The binder, an antibody Fv, covers a patch of a DUF167 domain-containing protein from Thiorhodospira sibirica. This surface is made of beta strands, adjoining loops and a little helix, and it mixes charged side chains with nonpolar ones. All structures and binding outcomes here are computed, not measured.

Target: MNPNSTATAATPLPPFLVSRDAQMLLYIRVQPRASRDKIAGRFGERLKICITAPPVDGAANEHLLCFIARHCKVARRDVALLQGNSSRDKTIALPVTADFSALLAFA

Starting design: VH: QVQLQQWGAGLLKPSETLSLTCAVYGVSVTRRSLYWIRQPPGKGLEWIGEILGNGITFYNPSLKSRVTISVDTSKNQFSLKLSSVTAADTAVYYCARSKPVKTPSGVIAFGIWGQGTMVTVSS VL: DIQMTQSPSSLSASVGDRVTITCRASQSIGTRLNWYQQKPGKAPKLLIYAADRLQSGVPSRFSGSGSGTDFTLTISSLQPEDFATYYCQQTARIQTTFGQGTKLEIK

This is the structural model for those sequences.
């Protein structure tokens, strides 16, 4: 089932997911150097994601985007870091065809 | 057939507010992201900002303090206001609408453009 | 932000010529690059999106290639109606930016 059609009809999207044409924008707060990679839950209007990678921009960002791609069942190349290259607060673009169930568990 | 038609005052004095309107035909104004872009005479294109179907806006950081993009769903129109204009704001202003691109993620393309409105700020 | 640099700034060519225009991004943008054609007094027209995908209604003599930072627009056999200015655009960030343009004149 496409979560966009179900979420739009039955439940409003949480503030950390925003529809933008053929994209879904994911607003996150990143915590690097965590003990494990995980989706940690709501952090205000954002979804907090913990990653084990140190806060070296290129490596940490790549690690994060791979983590997101895996949990949303999309190719890494289809995940884009739209804002926040050097910030803990990031805006990620995902295709609307992604599996959002892992993210929506924290709605 | 989707079309954009734009209008607004073309001659302003410094410190006035630029106000342009873009009508969307053939589709709901809220269906897709809508954009304002400008082009100074003889120069390239500069993105001003974007409004999403749900009303969220994104603005060029260089203009953010002076720009407002809004939607009027009852008229199927969206608008640009740019306050405190100077001669540097003289340009052709375009409204635009994104094309539906399902892949790859992160690609936005401006498939439909308005005809453009020349705005001159006199001294 | 991401700077887009086009080369050349202008060129003259004859009908039938193969024309190549390049665009370089200051940072990797994957394939998140579009090409537009603009004729004097007219709005830009989308030619190529996602680096190499031809927009509907655009003649097949237009093609795009590249990924990362280096991109090329090619017109395989120049026609009189191809006299225009061409712009590349990156969409890897919310703040989208355009190249400065390449003016193509027909001899």
């Amino acid at each position: 089932m496409n979560p966009n059609s179900t979420a739009t009809a039955a439940t409003p999207l949480p503030p950390f997911l925003v529809s933008r044409d053929a994209q879904m924008l994911l607003y996150i707060r990143v915590q690097p150097r965590a003990s494990r990679d995980k989706i940690a839950g709501r952090f205000g209007e954002r979804l907090k994601i913990c990653i084990t990678a140190p806060p070296v921009d290129g490596a940490a960002n790549e690690h994060l985007l791979c983590f997101i791609a895996r949990h949303c069942k999309v190719a890494r190349r289809d995940v884009a870091l739209l804002q926040g290259n050097s910030s803990r607060d990031k805006t990620i673009a995902l295709p609307v065809t992604a599996d959002f169930s892992a993210l929506l568990a924290f709605a | 057939q989707v079309q954009l038609q734009q209008w607004g005052a073309g001659l302003l004095k410094p410190s006035e507010t630029l106000s342009l309107t873009c009508a969307v035909y053939g589709v709901s104004v809220t269906r897709r992201s809508l954009y304002w872009i400008r082009q100074p005479p003889g120069k390239g294109l500069e993105w001003i900002g974007e409004i999403l179907g749900n009303g969220i806006t994104f603005y060029n950081p260089s203009l953010k303090s002076r720009v407002t993009i809004s939607v009027d769903t009852s008229k199927n129109q969206f608008s640009l206001k740019l306050s405190s204009v100077t001669a540097a704001d003289t340009a052709v202003y375009y409204c635009a609408r994104s094309k539906p691109v399902k892949t790859p993620s992160g690609v936005i393309a401006f498939g439909i453009w308005g005809q453009g409105t020349m705005v001159t700020v006199s001294s | 932000d991401i700077q887009m640099t086009q080369s050349p700034s202008s060129l003259s060519a004859s009908v039938g010529d193969r024309v190549t225009i390049t665009c370089r991004a200051s940072q990797s943008i994957g394939t998140r690059l579009n090409w537009y054609q603009q004729k004097p007094g007219k709005a830009p027209k989308l030619l190529i999106y996602a680096a190499d995908r031809l927009q509907s209604g655009v003649p097949s003599r237009f093609s795009g290639s590249g990924s990362g930072t280096d991109f090329t627009l090619t017109i395989s056999s120049l026609q009189p109606e191809d006299f225009a200015t061409y712009y590349c655009q990156q969409t890897a960030r919310i703040q989208t930016t355009f190249g400065q343009g390449t003016k193509l004149e027909i001899k």

Numbering is sequential along each chain. Each trial is compared with the parent sequence, the best design so far.

If we swap in heavy-chain lysine 102 to phenylalanine and serine 105 to asparagine, does the binder hold on any differently?

Prediction: Yes, it loses hold. In CDR-H3, position 102 makes no steady contact either way, and 105 goes from grazing target Gln23 and Asp78 to grazing Asp78 and Pro95. Heavy-chain Tyr35 gains a hydrogen bond to target Asp21 while heavy-chain Arg32 stops packing there. Neither edit can be singled out.

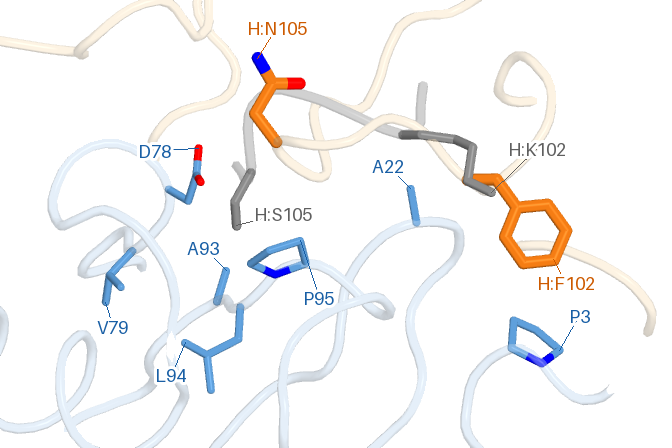
Heavy-chain serine 105 to asparagine and lysine 102 to phenylalanine, with target Asp78 and Pro95; old side chains are gray, new ones orange and target residues blue. These views use one predicted model apiece and draw its polar contacts as dashes; the text counts only contacts that most of the models share.

With heavy-chain serine 33 to aspartate, is binding tightened or loosened?

Prediction: Greatly loosened, by the look of it. This CDR-H1 serine hydrogen-bonds to target Asp21 through both backbone and side chain. Aspartate bonds to the Asp21 backbone but brings two negative charges together, which probably explains the loss. Heavy-chain Arg32 also loses its packing there.

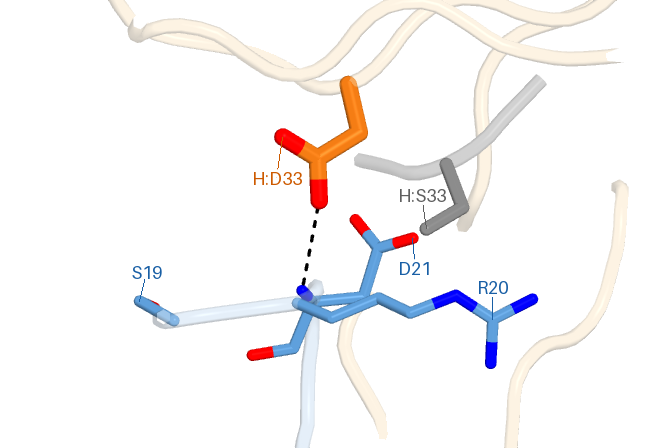
Heavy-chain serine 33 to aspartate, with target Ser19, Arg20 and Asp21.

Does heavy-chain phenylalanine 58 to leucine reduce affinity?

Prediction: Yes, affinity seems to decrease. The CDR-H2 ring rests on target Leu25, whereas leucine meets Arg20 instead, suggesting that the ring's reach matters. Light-chain Ile94 also loses its backbone hydrogen bond to target Leu82.

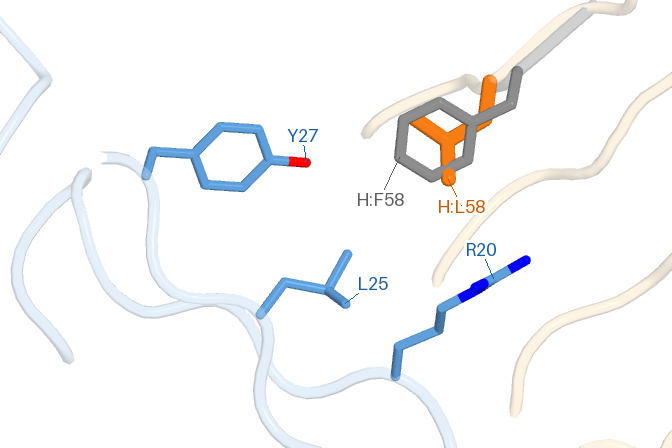
Heavy-chain phenylalanine 58 to leucine, with target Arg20, Leu25 and Tyr27.

Judge light-chain arginine 93 to tyrosine: does binding drop?

Prediction: Yes, it drops. Both side chains at this CDR-L3 position only brush target Leu81 and Leu82, and heavy-chain Ser105 even gains packing on target Ala93 and Leu94. The contacts do not explain the decline.

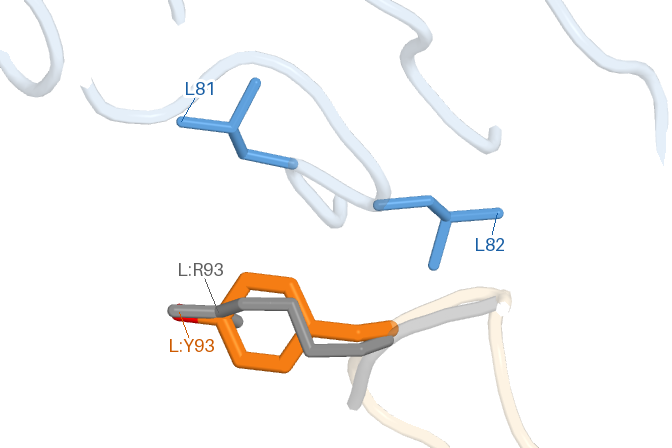
Light-chain arginine 93 to tyrosine, with target Leu81 and Leu82.

Is binding preserved, improved or reduced following light-chain isoleucine 94 to tyrosine?

Prediction: Reduced. In CDR-L3, isoleucine packs against target Leu82 and Gln83 and pairs backbone to backbone with Leu82. Tyrosine hydrogen-bonds to Gln83 but gives up both interactions with Leu82. The larger ring may fit poorly beside this strand.

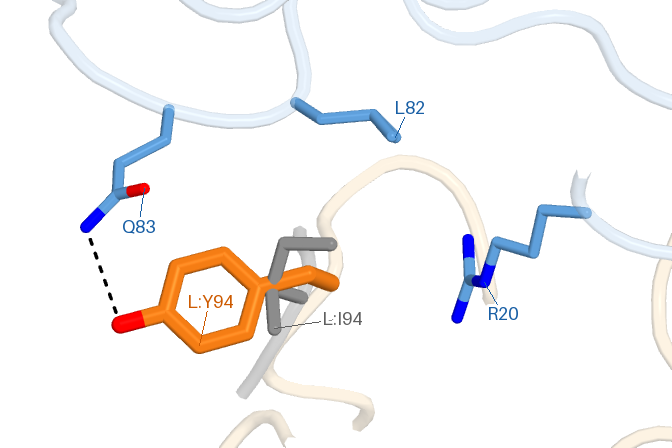
Light-chain isoleucine 94 to tyrosine, with target Arg20, Leu82 and Gln83.

If we swap in heavy-chain proline 104 to lysine, does the binder's grip change?

Prediction: Not really; it is about the same, so the parent sequence stays. This CDR-H3 position skims target Asp78, and lysine, despite its opposite charge, forms no salt bridge. A new hydrogen bond from light-chain Arg93 to the target Leu81 backbone brings no evident benefit.

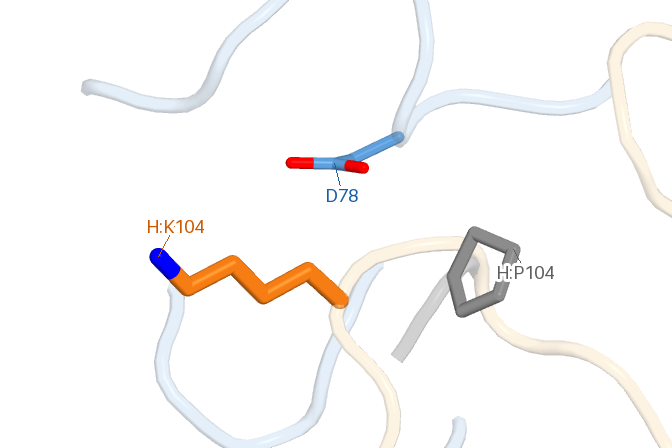
Heavy-chain proline 104 to lysine, with target Asp78.

With heavy-chain serine 98 to arginine and serine 105 to valine, is binding tightened or loosened?

Prediction: Sharply loosened, it appears, and the complex cannot be modelled reliably. In the parent sequence, CDR-H3 Ser98 hydrogen-bonds to target Asp21, while Ser105 lies at the fringe. Arginine complements the aspartate's charge but may be too bulky here, though valine could also contribute.

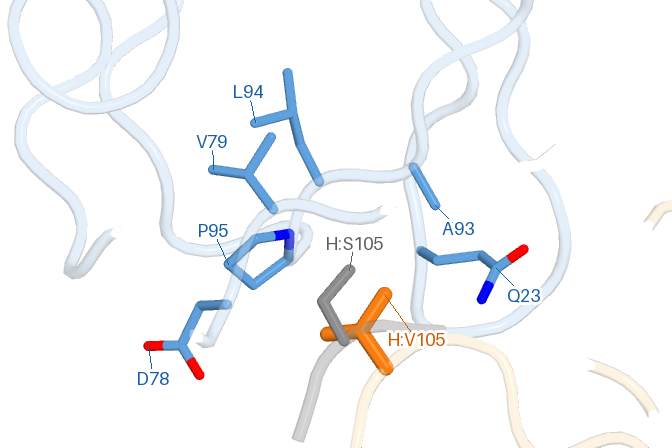
Heavy-chain serine 105 to valine, with target Gln23, Asp78 and Pro95.

Does heavy-chain leucine 52 to tryptophan reduce affinity?

Prediction: Yes, it seems to. This CDR-H2 leucine lies against target Arg20. Tryptophan reaches Val18 and Leu25 as well, but heavy-chain Ile56 and Phe58 lose their contacts with those same residues. The big ring apparently displaces its neighbours.

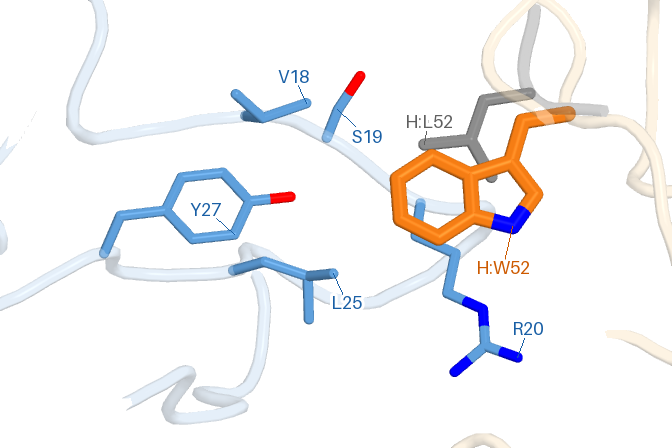
Heavy-chain leucine 52 to tryptophan, with target Val18, Arg20 and Leu25.

Judge heavy-chain leucine 52 to glutamate with light-chain arginine 93 to phenylalanine: does binding drop?

Prediction: Yes, steeply, with no dependable binding arrangement. Glutamate might seem to suit target Arg20, but heavy-chain Glu50 already supplies that salt bridge, and leucine's nonpolar surface is sacrificed. An aromatic at light-chain 93 has also fared poorly alone, so either edit could be responsible.

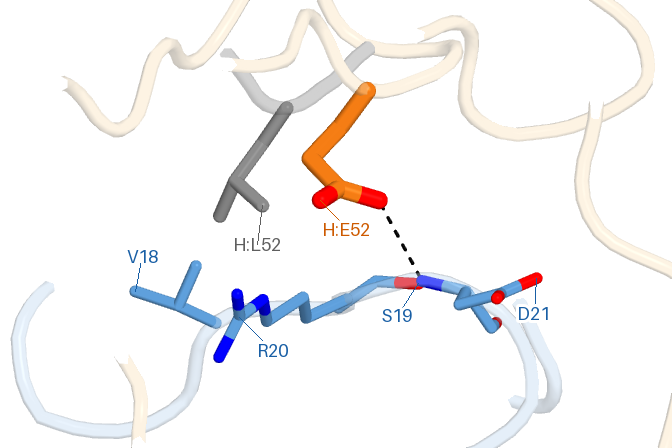
Heavy-chain leucine 52 to glutamate, with target Val18, Arg20 and Asp21.

Is binding preserved, improved or reduced following heavy-chain glycine 106 to asparagine, light-chain alanine 92 to methionine and light-chain isoleucine 94 to leucine?

Prediction: Improved, and all three enter the parent sequence. In CDR-H3, glycine only grazes target Gln23, whereas Asn106 hydrogen-bonds to it through its own backbone and packs against Gln23 and Pro95. In CDR-L3, Leu94 keeps isoleucine's contacts, Met92 remains peripheral, and Arg93 gains a bond to the target Leu81 backbone. Asn106 makes the most visible change, but its share of the gain is unknown.

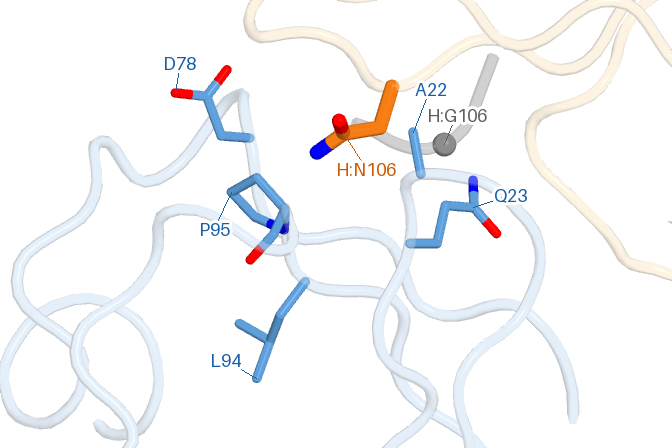
Heavy-chain glycine 106 to asparagine, with target Ala22, Gln23 and Pro95, the old binder overlaid on the new pose.

If we swap in heavy-chain phenylalanine 110 to leucine, does the binder hold on any differently?

Prediction: Yes, it holds on better, and the edit is kept. Neither residue at this CDR-H3 position steadily touches the target. Light-chain Met92 now packs on target Ala80, while heavy-chain Asn106 stops packing on Gln23. The benefit is presumably indirect, perhaps through how the loops settle.

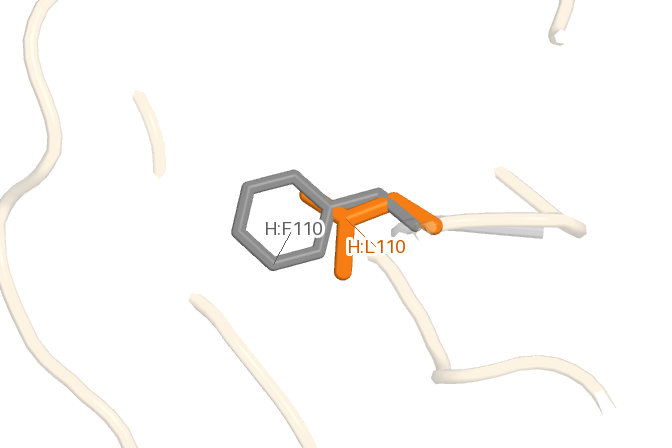
Heavy-chain phenylalanine 110 to leucine, with no target residue near enough to draw.

With heavy-chain lysine 99 to leucine and light-chain threonine 31 to isoleucine, is binding tightened or loosened?

Prediction: Tightened, by the look of it, and both are carried forward. These CDR-H3 and CDR-L1 positions lack steady target contacts before and after. Heavy-chain Ser105, however, gains a hydrogen bond to target Asp78, so one or both edits may help position CDR-H3.

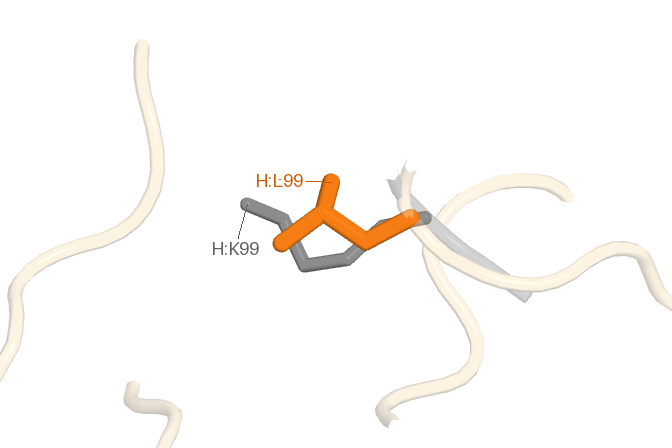
Heavy-chain lysine 99 to leucine, with no target residue near enough to draw.

Do heavy-chain serine 98 to glutamine and isoleucine 108 to tryptophan reduce affinity?

Prediction: Yes, it seems to fall a long way. Gln98 still hydrogen-bonds to target Asp21. But where CDR-H3 Ile108 nestles against Arg20, Asp21 and Gln23, tryptophan makes only glancing contact, and the bond from heavy-chain Ser105 to target Asp78 disappears. Two larger side chains may crowd this area.

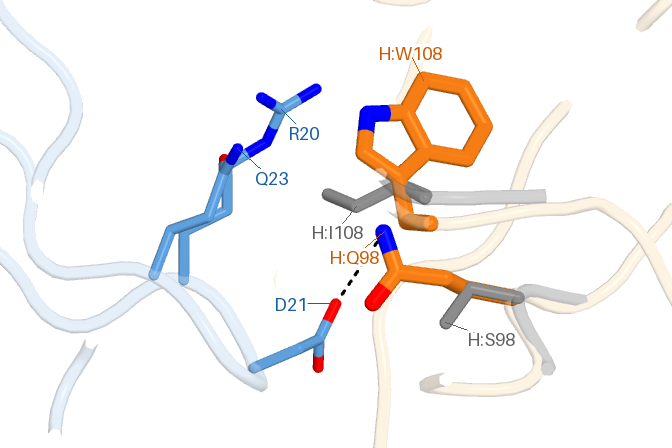
Heavy-chain isoleucine 108 to tryptophan and serine 98 to glutamine, with target Arg20, Asp21 and Gln23.

Judge heavy-chain serine 33 to lysine, leucine 52 to arginine and isoleucine 108 to glutamine: does binding drop?

Prediction: Yes, heavily, leaving no trustworthy model of the complex. The edits remove a small hydrogen-bonding partner of target Asp21 and two nonpolar neighbours of Arg20. Arginine at 52 could also repel Arg20, but the effects cannot be separated.

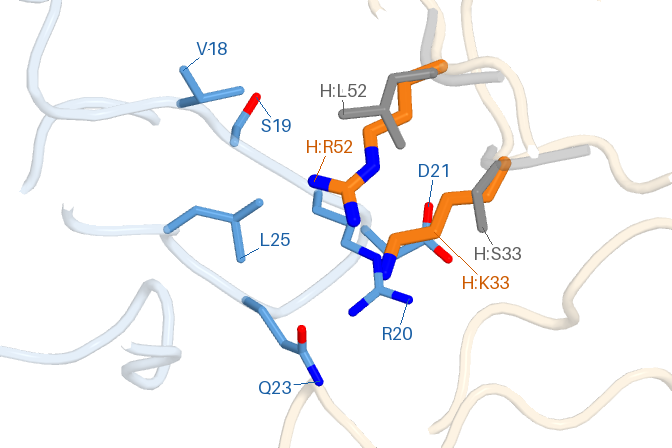
Heavy-chain leucine 52 to arginine and serine 33 to lysine, overlaid on the parent sequence's pose, with target Arg20 and Asp21.

Is binding preserved, improved or reduced following light-chain arginine 93 to glycine?

Prediction: Greatly reduced, and the binder cannot be placed with confidence. In the parent sequence, Arg93 now hydrogen-bonds to the target Leu81 backbone and packs on Leu82. Glycine removes that side chain and may make CDR-L3 too flexible.

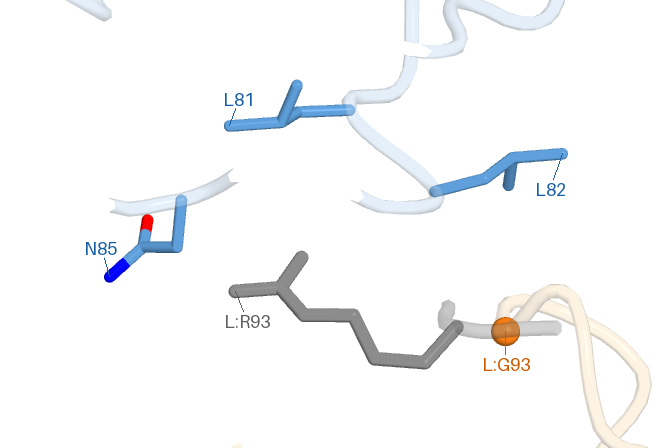
Light-chain arginine 93 to glycine, with target Leu81, Leu82 and Asn85.

If we swap in heavy-chain phenylalanine 58 to leucine, light-chain arginine 32 to glutamine and light-chain leucine 94 to isoleucine, does the binder's grip change?

Prediction: Yes, it loses much of its hold. Leu58 again misses target Leu25. In CDR-L1, Gln32 loses arginine's hydrogen bond to the target Arg77 backbone and its packing on Ala80. Ile94 still packs but lacks the backbone bond to Leu82. That bond also vanishes with the edit at 58 alone, so isoleucine need not be the cause.

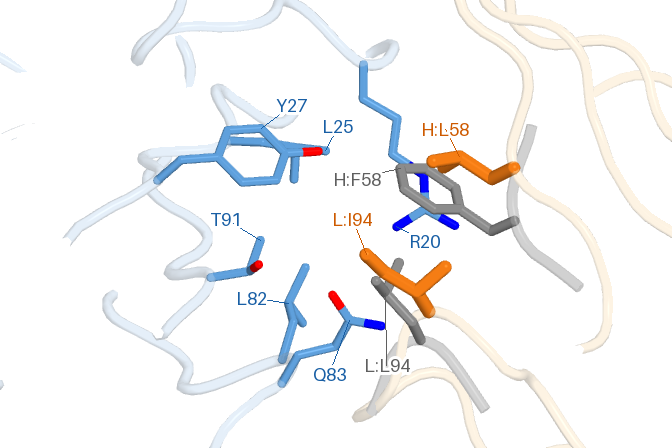
Light-chain leucine 94 to isoleucine and heavy-chain phenylalanine 58 to leucine, with target Leu25, Leu82 and Gln83.

The best design overall, predicted to bind far better than the start, carries heavy-chain Leu99, Asn106 and Leu110 and light-chain Ile31, Met92 and Leu94.

Final design: VH: QVQLQQWGAGLLKPSETLSLTCAVYGVSVTRRSLYWIRQPPGKGLEWIGEILGNGITFYNPSLKSRVTISVDTSKNQFSLKLSSVTAADTAVYYCARSLPVKTPSNVIALGIWGQGTMVTVSS VL: DIQMTQSPSSLSASVGDRVTITCRASQSIGIRLNWYQQKPGKAPKLLIYAADRLQSGVPSRFSGSGSGTDFTLTISSLQPEDFATYYCQQTMRLQTTFGQGTKLEIK

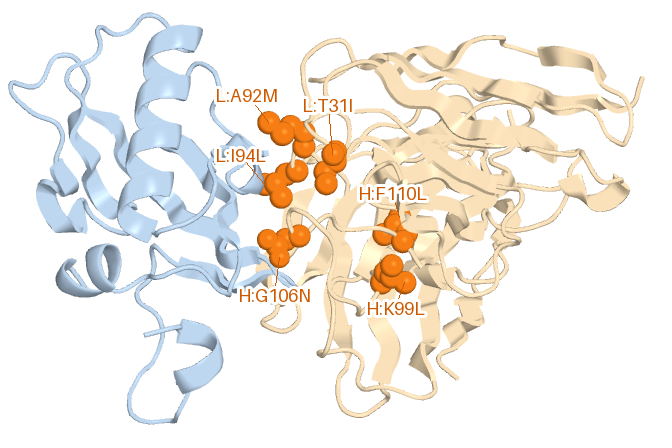
The final complex, with the target pale blue, the binder pale orange and side chains that differ from the start as orange spheres.

Around target Arg20 and Asp21, the predictions favor a close-fitting heavy chain: small serines at 33 and 98 for hydrogen bonds, Glu50 for the salt bridge, and medium-sized nonpolar Leu52 and Ile108 for packing. Beside them, Ile56 covers target Val18 and the Phe58 ring covers Leu25, while Ser105 and Asn106 hydrogen-bond to Asp78 and Gln23.

Along target Arg77 to Gln83, they favor light-chain arginines at 32 and 93 that bond to the backbone, Met92 against Ala80, and an aliphatic residue at 94 that preserves backbone pairing with Leu82. Nonpolar edits outside the contact surface, such as heavy-chain Leu110, can also help.

The predictions argue against negative charge beside target Asp21, aromatics at light-chain 93 or 94, glycine at light-chain 93, and leucine at heavy-chain 58. Bulky or charged replacements around Arg20 and Asp21 also look best avoided, although most are tested only in combination.